# Binding the surface loops of a DUF59 protein

The DUF59 domain-containing protein of a Gammaproteobacteria bacterium posed a problem of mixed chemistry. Its site combined a largely nonpolar stretch of proline, cysteine and leucine with exposed backbone groups and a charged rim, so a binder had to cover greasy surface while supplying polar partners. Plausible as they may seem, all structures and binding effects described here were computed, not measured.

Target sequence: MGGSAVVVSPETVRAAVGRVLDPHINVNLDEMGMVSDISIGKQGDVEVSIVFPCLGCPAYTMLKEQVRHQVSRVDGVKSVRVKVDWEGHWDRSQMSERAKLYAQQHGYRI

Starting minibinder, 85 residues: PLNLTMKELIQAARDIAEKGLSIEENREIFARMHELLKEYWASEDGDEEVRRFLEGMTVAEFGERMVRYLKNGIAFEYYYYFFNN

Predicted starting complex, target first:
């Protein structure tokens, strides 16, 4: 009966990040192309790196906390660190085609 | 001192970016934006990472990054809506 330990998968963490919506276009952060890395340690320590479409705007606080909250609810996660990816430059080409179409249909300049 | 709101500064910076105008010739716009963002993050509890990154930039570096972000369109919405009061 050795199956009691919960193993955190990258797929489950990415799904949790995908429950966080961009506050402007109501598209999730994964489809926005904002997730640059997910790192999972054997102890359930998770690190999520986010590349933002702005430099130092106030959304950093809100979105980092929303990501931390969603990932912390995943079974087996013991700690969550959300980092800003300063070297990754967000570009609209990183959005999914679905996200780009949705934004255009709702009047956003993409 | 340049007496513009962040909304006015962001609009000006976007116009500079879209028209390909000189950052150096428009340095006062970017210097003021940089100062306002540094002030915002100096008063914001709990995120030393962002504060230190902004404080480590020159005005020229800030302007170059800001122009790059504003050319992509979505950055304008992030600034405009979050600084809209």
């Amino acid at each position: 009966m050795g199956g009691s330990a919960v193993v955190v998968s990258p797929e489950t963490v990415r799904a949790a990040v995908g429950r966080v919506l961009d506050p402007h276009i109501n598209v999730n952060l994964d489809e926005m192309g904002m997730v640059s890395d997910i790192s999972i340690g054997k102890q359930g320590d998770v690190e999520v790196s986010i590349v933002f479409p702005c430099l130092g705007c106030p959304a950093y606080t809100m979105l980092k906390e929303q990501v931390r909250h969603q990932v912390s609810r995943v079974d087996g996660v013991k700690s969550v660190r959300v980092k800003v990816d300063w070297e990754g430059h967000w570009d609209r080409s990183q959005m999914s085609e679905r996200a780009k179409l949705y934004a255009q249909q709702h009047g956003y300049r993409i | 001192p340049l007496n513009l709101t962040m909304k006015e500064l962001i609009q000006a910076a976007r116009d500079i970016a879209e028209k390909g105008l000189s950052i150096e010739e428009n340095r006062e716009i970017f210097a003021r934006m940089h100062e306002l963002l540094k002030e915002y993050w100096a008063s914001e509890d709990g995120d030393e990472e962002v504060r230190r990154f902004l404080e480590g930039m020159t005005v020229a570096e800030f302007g170059e990054r800001m122009v790059r972000y504003l050319k992509n369109g979505i950055a304008f919405e992030y600034y405009y809506y979050f600084f809209n009061n």

Each candidate was made from the current lead, initially the starting design.

## The cysteine loop and its rim

Y69R/F82A changed a tyrosine lying against target P53, C54 and L55, and a phenylalanine covering target P23, H24, P58, A59 and M62. Predicted binding was unchanged, and the lead stood. R69 kept the tyrosine's partners and hydrogen-bonded to the target C54 backbone, while A82 reached only P58. A gain may have offset a loss.

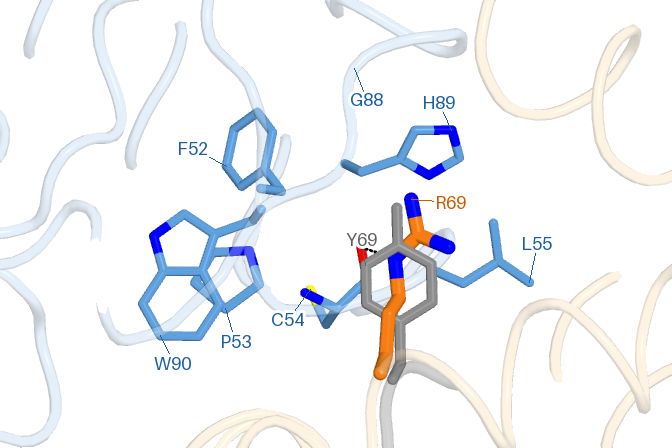
Y69R near target P53, C54 and L55, with the old side chain gray, the new one orange and target residues blue. The close-ups each come from a single predicted structure, whose polar contacts are dashed; the text counts only contacts that most of the models share.

E18M/L37A/E49K altered a salt bridge to target R109, a leucine grazing target L55 and G56, and a glutamate that paired with target K64 and hydrogen-bonded to W86 and the V84 backbone. Predicted binding was greatly reduced, and no reliable complex emerged. Lysine facing target K64 was a plausible cause, though not an isolated one.

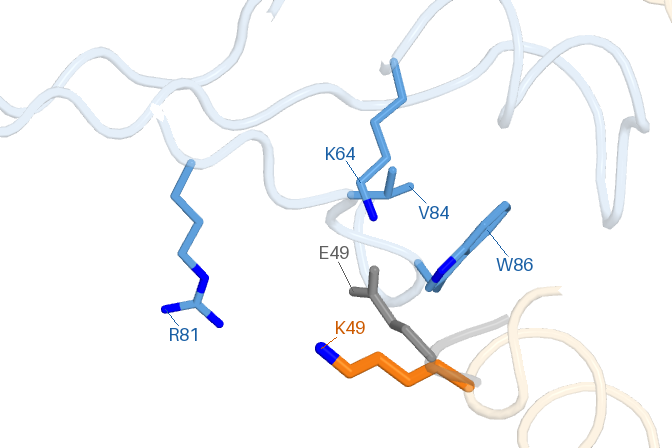
E49K beside target K64, V84 and W86.

E18L/R68Q/F82L replaced the partners of target R109, H89 and the patch around P23 and P58, respectively. This candidate was a poorer predicted binder. L18 made no lasting contact, Q68 only brushed target H89, and L82 retained just P58. Since alanine at binder position 82 had been tolerated alongside Y69R, the other losses may have contributed.

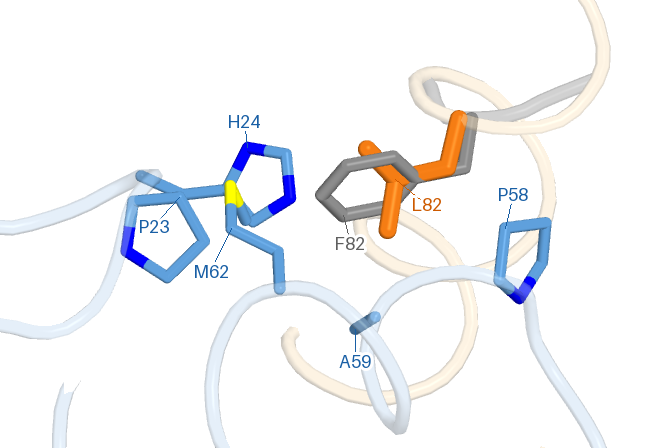
F82L among target P23, H24, P58, A59 and M62.

E49S/R65S/Y79W changed the glutamate at target K64, an arginine bonded to the target W86 backbone, and a tyrosine bonded to the target L55 backbone. The combination was computed to be strongly unfavorable. Both serines scarcely reached the target, and W79 touched its C54 and L55 without the hydrogen bond. Serine was probably too short to sustain the glutamate's network.

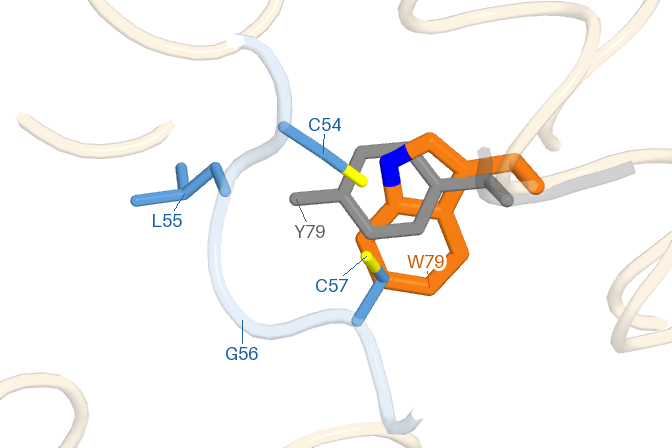
Y79W against target C54, L55, G56 and C57.

R14K/E18N/L54G replaced the arginine and glutamate near target R109 and a leucine resting on target L55. Predicted binding was sharply reduced. None of the new residues held a contact, and binder F53 also left target L55. Any relief of repulsion was apparently outweighed by lost pairing and packing, and glycine may have loosened the third helix.

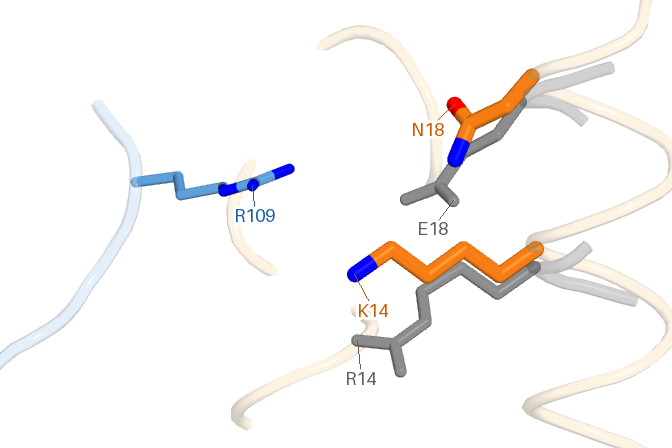
R14K and E18N near target R109.

## The faces around target W86 and W90

F53H/I74L/F82Y changed residues touching target L55 and W86, P53 and I110, and the P23/P58 patch, respectively. The result was a better predicted binder and became the current lead. H53 stayed on target W86, and Y82 on P23, P58 and A59. L74 met target W90 and formed a backbone-to-backbone hydrogen bond with P53, while the backbone of binder G73 bonded to target R92. Better backbone pairing may explain the gain, although no mutation was tested alone.

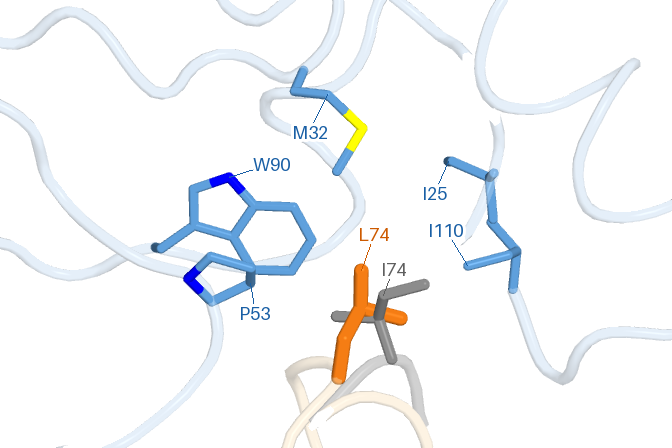
I74L among target P53, W90 and I110.

D47Q/E49L removed the carboxylates paired with target K64. Predicted binding was greatly reduced, and the binder could not be placed with confidence. Neither replacement could balance the lysine's charge, suggesting that this pairing anchored the complex.

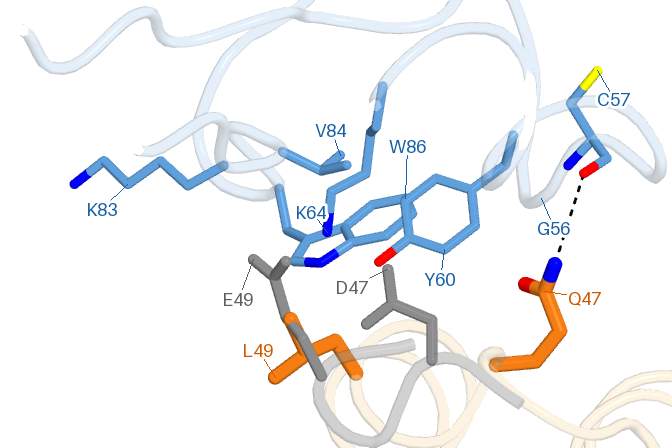
D47Q and E49L near target Y60, K64 and W86.

K71F/L74V changed a lysine whose backbone bonded to target R92 and the leucine at target P53 and W90. The pair was computed to be unfavorable. F71 kept its bond, but V74 traded target W90 for I25 and I110 and lost the hydrogen bond to P53. Binder N72 and G73 also released target R92, perhaps because the β-branched valine shifted the adjoining turn.

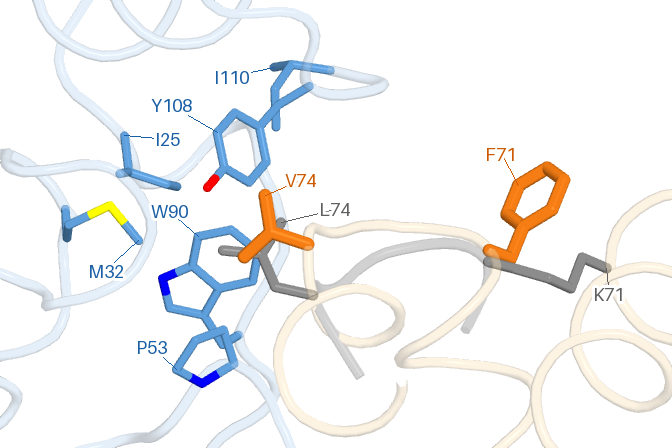
K71F and L74V with target I25, P53, W90 and I110.

E49K/H53Y/E77Y altered the glutamate at target K64, the histidine on target W86, and a glutamate skimming target R109. This was a much poorer predicted binder. Y53 added target L55, and Y77 reached target Y108 and the R109 backbone, but K49 disengaged and the bonds to target R92 vanished. The added aromatic contacts apparently could not compensate.

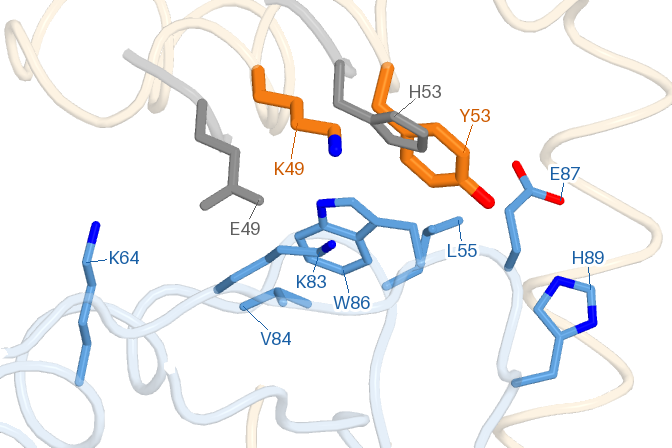
E49K and H53Y near target L55, K64 and W86.

R65E/M66Q replaced the arginine bonded to the target W86 backbone and a methionine against target L55. Predicted binding was improved, and both mutations joined the current lead. The new residues only grazed the target, while binder L37 and L54 settled against target G56 and L55. These contacts did not readily explain the improvement.

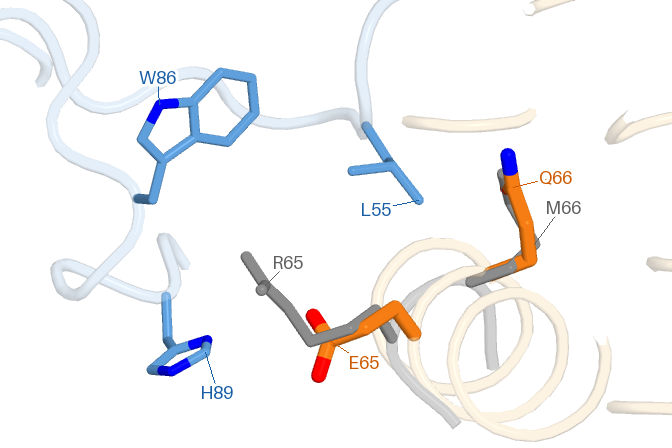
R65E and M66Q near target L55, W86 and H89.

## The surface from target H24 to Y60

L37M/Y81K changed the residues resting on target G56 and H24. Predicted binding was essentially unchanged, so neither was kept. M37 made only glancing contact, K81 bonded to the target P23 backbone, and binder Y82 lost its bond to target H24. The small exchanges may have balanced out.

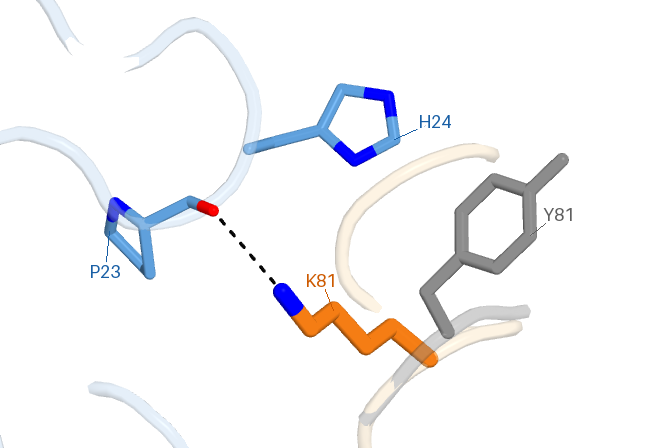
Y81K beside target P23 and H24.

W41Q/Y81K repeated the mutation beside target H24 and replaced a tryptophan that covered target G56 and Y60 and bonded to the G56 backbone. It was computed to be highly unfavorable, with no dependable bound arrangement. Because Y81K had been tolerated in the preceding candidate, losing the broad indole ring was the likelier cause.

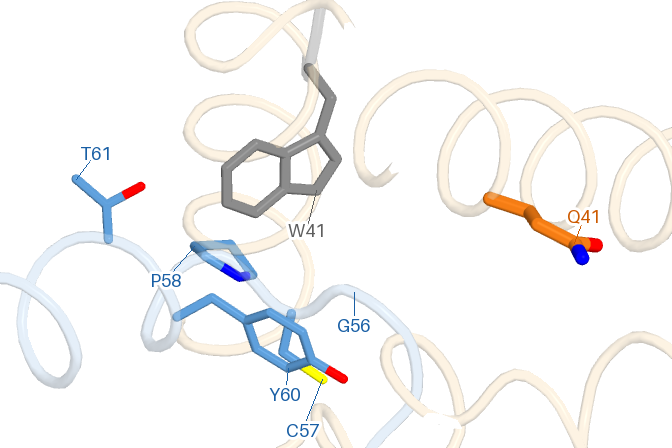
W41Q near target G56 and Y60, with the variant laid onto the earlier design's pose.

H53Q/L54Y altered the contacts with target W86 and L55. Predicted binding was reduced. Q53 still met target W86 and Y54 spread across L55, G56 and W86, but binder L37 and W41 lost touch with target G56 and Y60, respectively. The larger ring may have displaced its neighbors.

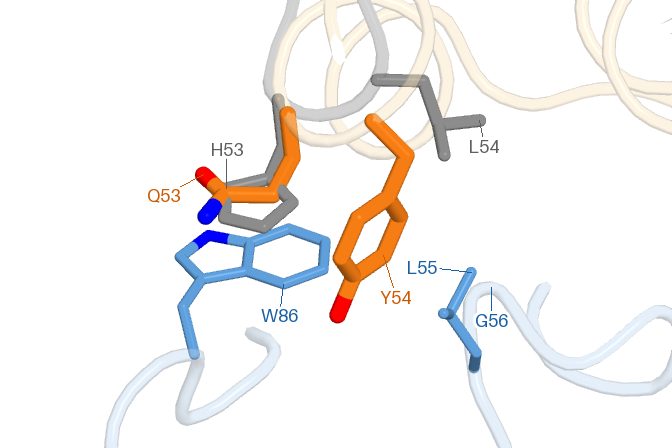
H53Q and L54Y against target L55, G56 and W86.

E65H/Y78H changed a glutamate brushing target L55 and H89, and a tyrosine that hydrogen-bonded to target D22 while nestling among P53, C54, C57 and A59. The candidate was a far poorer predicted binder. H65 remained marginal, and H78 merely skimmed target H24. Histidine probably lacked the reach and nonpolar surface to replace the tyrosine.

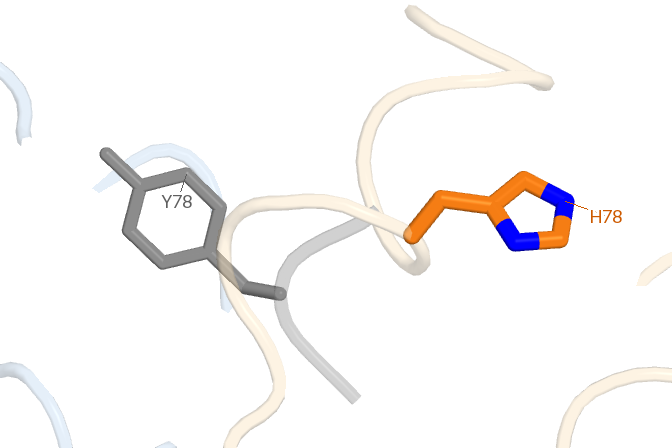
Y78H, with the old binder laid onto the new pose and no target residue close enough to draw.

Y40A/E77Q/Y82E replaced a ring on target P58, a glutamate on target H24, and a ring spanning target P23, P58 and A59. Together they were computed to be unfavorable. A40 lost contact, Q77 moved to target Y108, and E82 bonded to H24 but left P23. Thinner aromatic cover may have mattered, as may the loss of bonds from binder N72 and G73 to target R92.

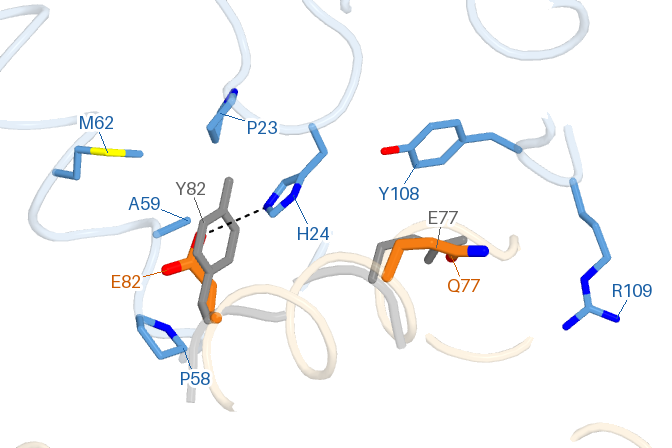
E77Q and Y82E with target H24, P58, A59 and Y108.

## Target P58 and the charged edges

Y40W/E49Q/G73S changed partners of target P58, K64 and R92, respectively. Predicted binding was severely reduced, leaving no trustworthy pose. Even a similarly sized amide may not substitute for the charge of binder E49, although extra bulk at position 40 or in the glycine turn could also have interfered.

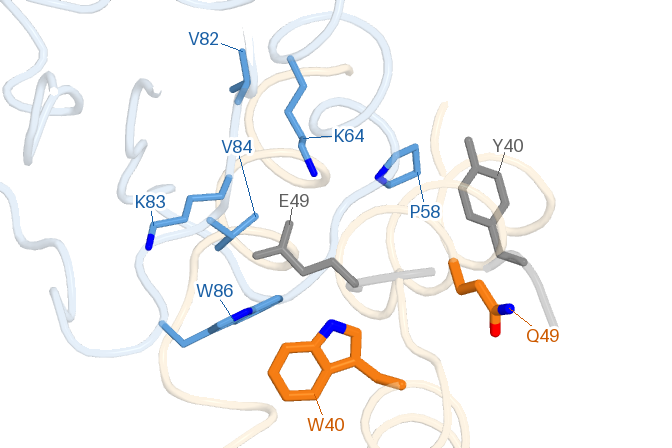
Y40W and E49Q near target P58, K64 and W86, with the variant laid onto the earlier design's pose.

D47Q/A75S replaced the aspartate paired with target K64 and an alanine lightly touching target P53 and C54. This made a much poorer predicted binder, whose placement was uncertain. Binder E49 was intact, so D47 may have been needed in its own right, though a hydroxyl beside the nonpolar loop could also have been costly.

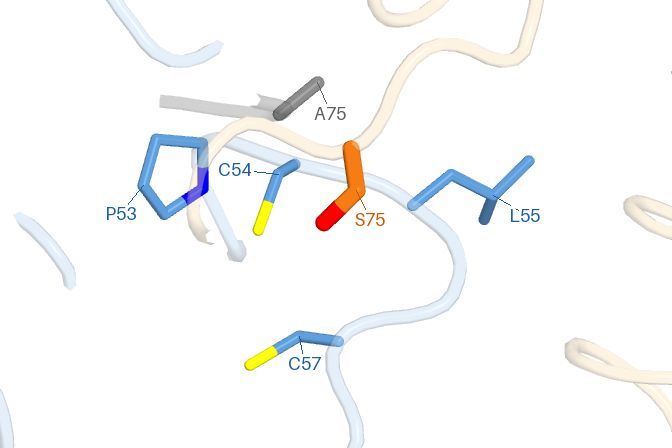
A75S beside target P53, C54, L55 and C57.

Y40H/E77G changed the residues against target P58 and H24. Predicted binding was reduced. H40 still touched target P58, G77 barely reached target Y108, and binder N72 and G73 lost their bonds to target R92. Glycine may have unsettled the fifth helix and the turn before it.

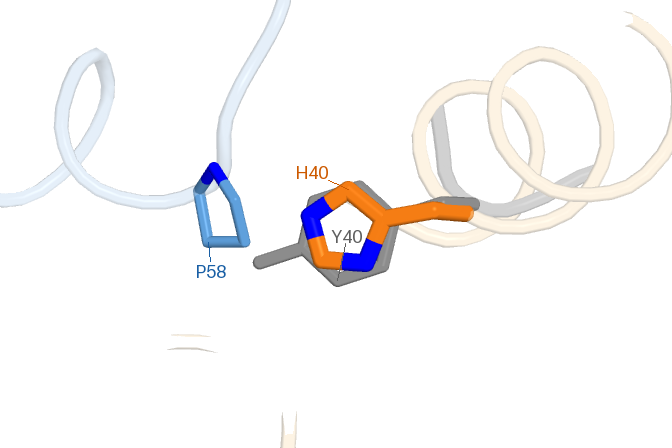
Y40H beside target P58.

Y81F/Y82F removed the hydroxyls from a tyrosine resting on target H24 and another bonded to that residue's backbone. The pair was computed to be neutral and was not retained. F81 stayed on target H24, while F82 lost the bond but added target M62, suggesting that these hydroxyls were dispensable.

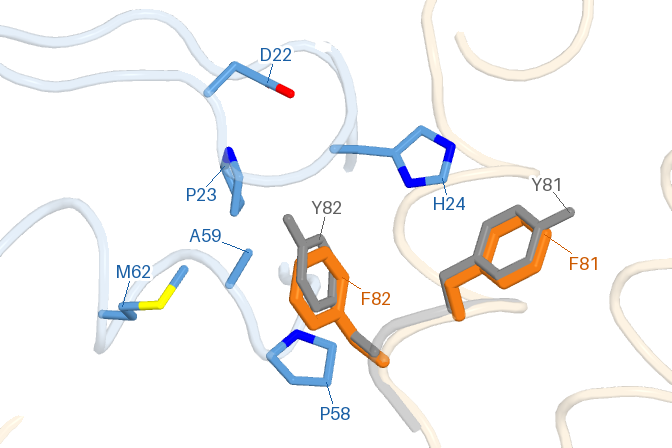
Y81F and Y82F among target P23, H24, P58 and M62.

## The whole interface

The best design carried F53H/R65E/M66Q/I74L/F82Y. It was a far better predicted binder than the start, with a confidently modelled interface.

Final sequence: PLNLTMKELIQAARDIAEKGLSIEENREIFARMHELLKEYWASEDGDEEVRRHLEGMTVAEFGEEQVRYLKNGLAFEYYYYYFNN

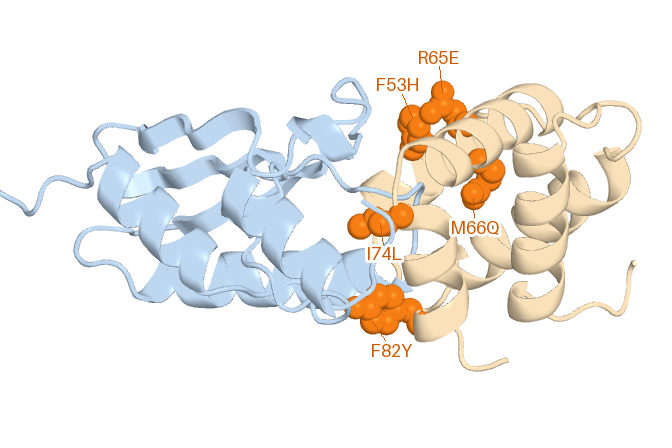
The final complex, with the target pale blue, the binder pale orange and side chains that differ from the start as orange spheres.

The predictions favored carboxylates at binder positions 47 and 49 facing target K64, tryptophan at 41 over target G56 and Y60, and tyrosine at 78 reaching target D22. They also favored leucine at binder position 54 against target L55, and leucine at 74 beside a turn whose backbone engaged target R92. Support was less direct for binder E18 opposite target R109 and for tyrosine at 40 on target P58. Binder positions 81 and 82 allowed some variation, and the polar E65/Q66 pair was preferred despite making little contact.

Because mutations always came in groups, these assignments remained inferences. The predictions most clearly disfavored neutralizing or reversing the binder's acidic pair and shrinking its W41 or Y78, and they also argued against placing glycine in the contacting helices.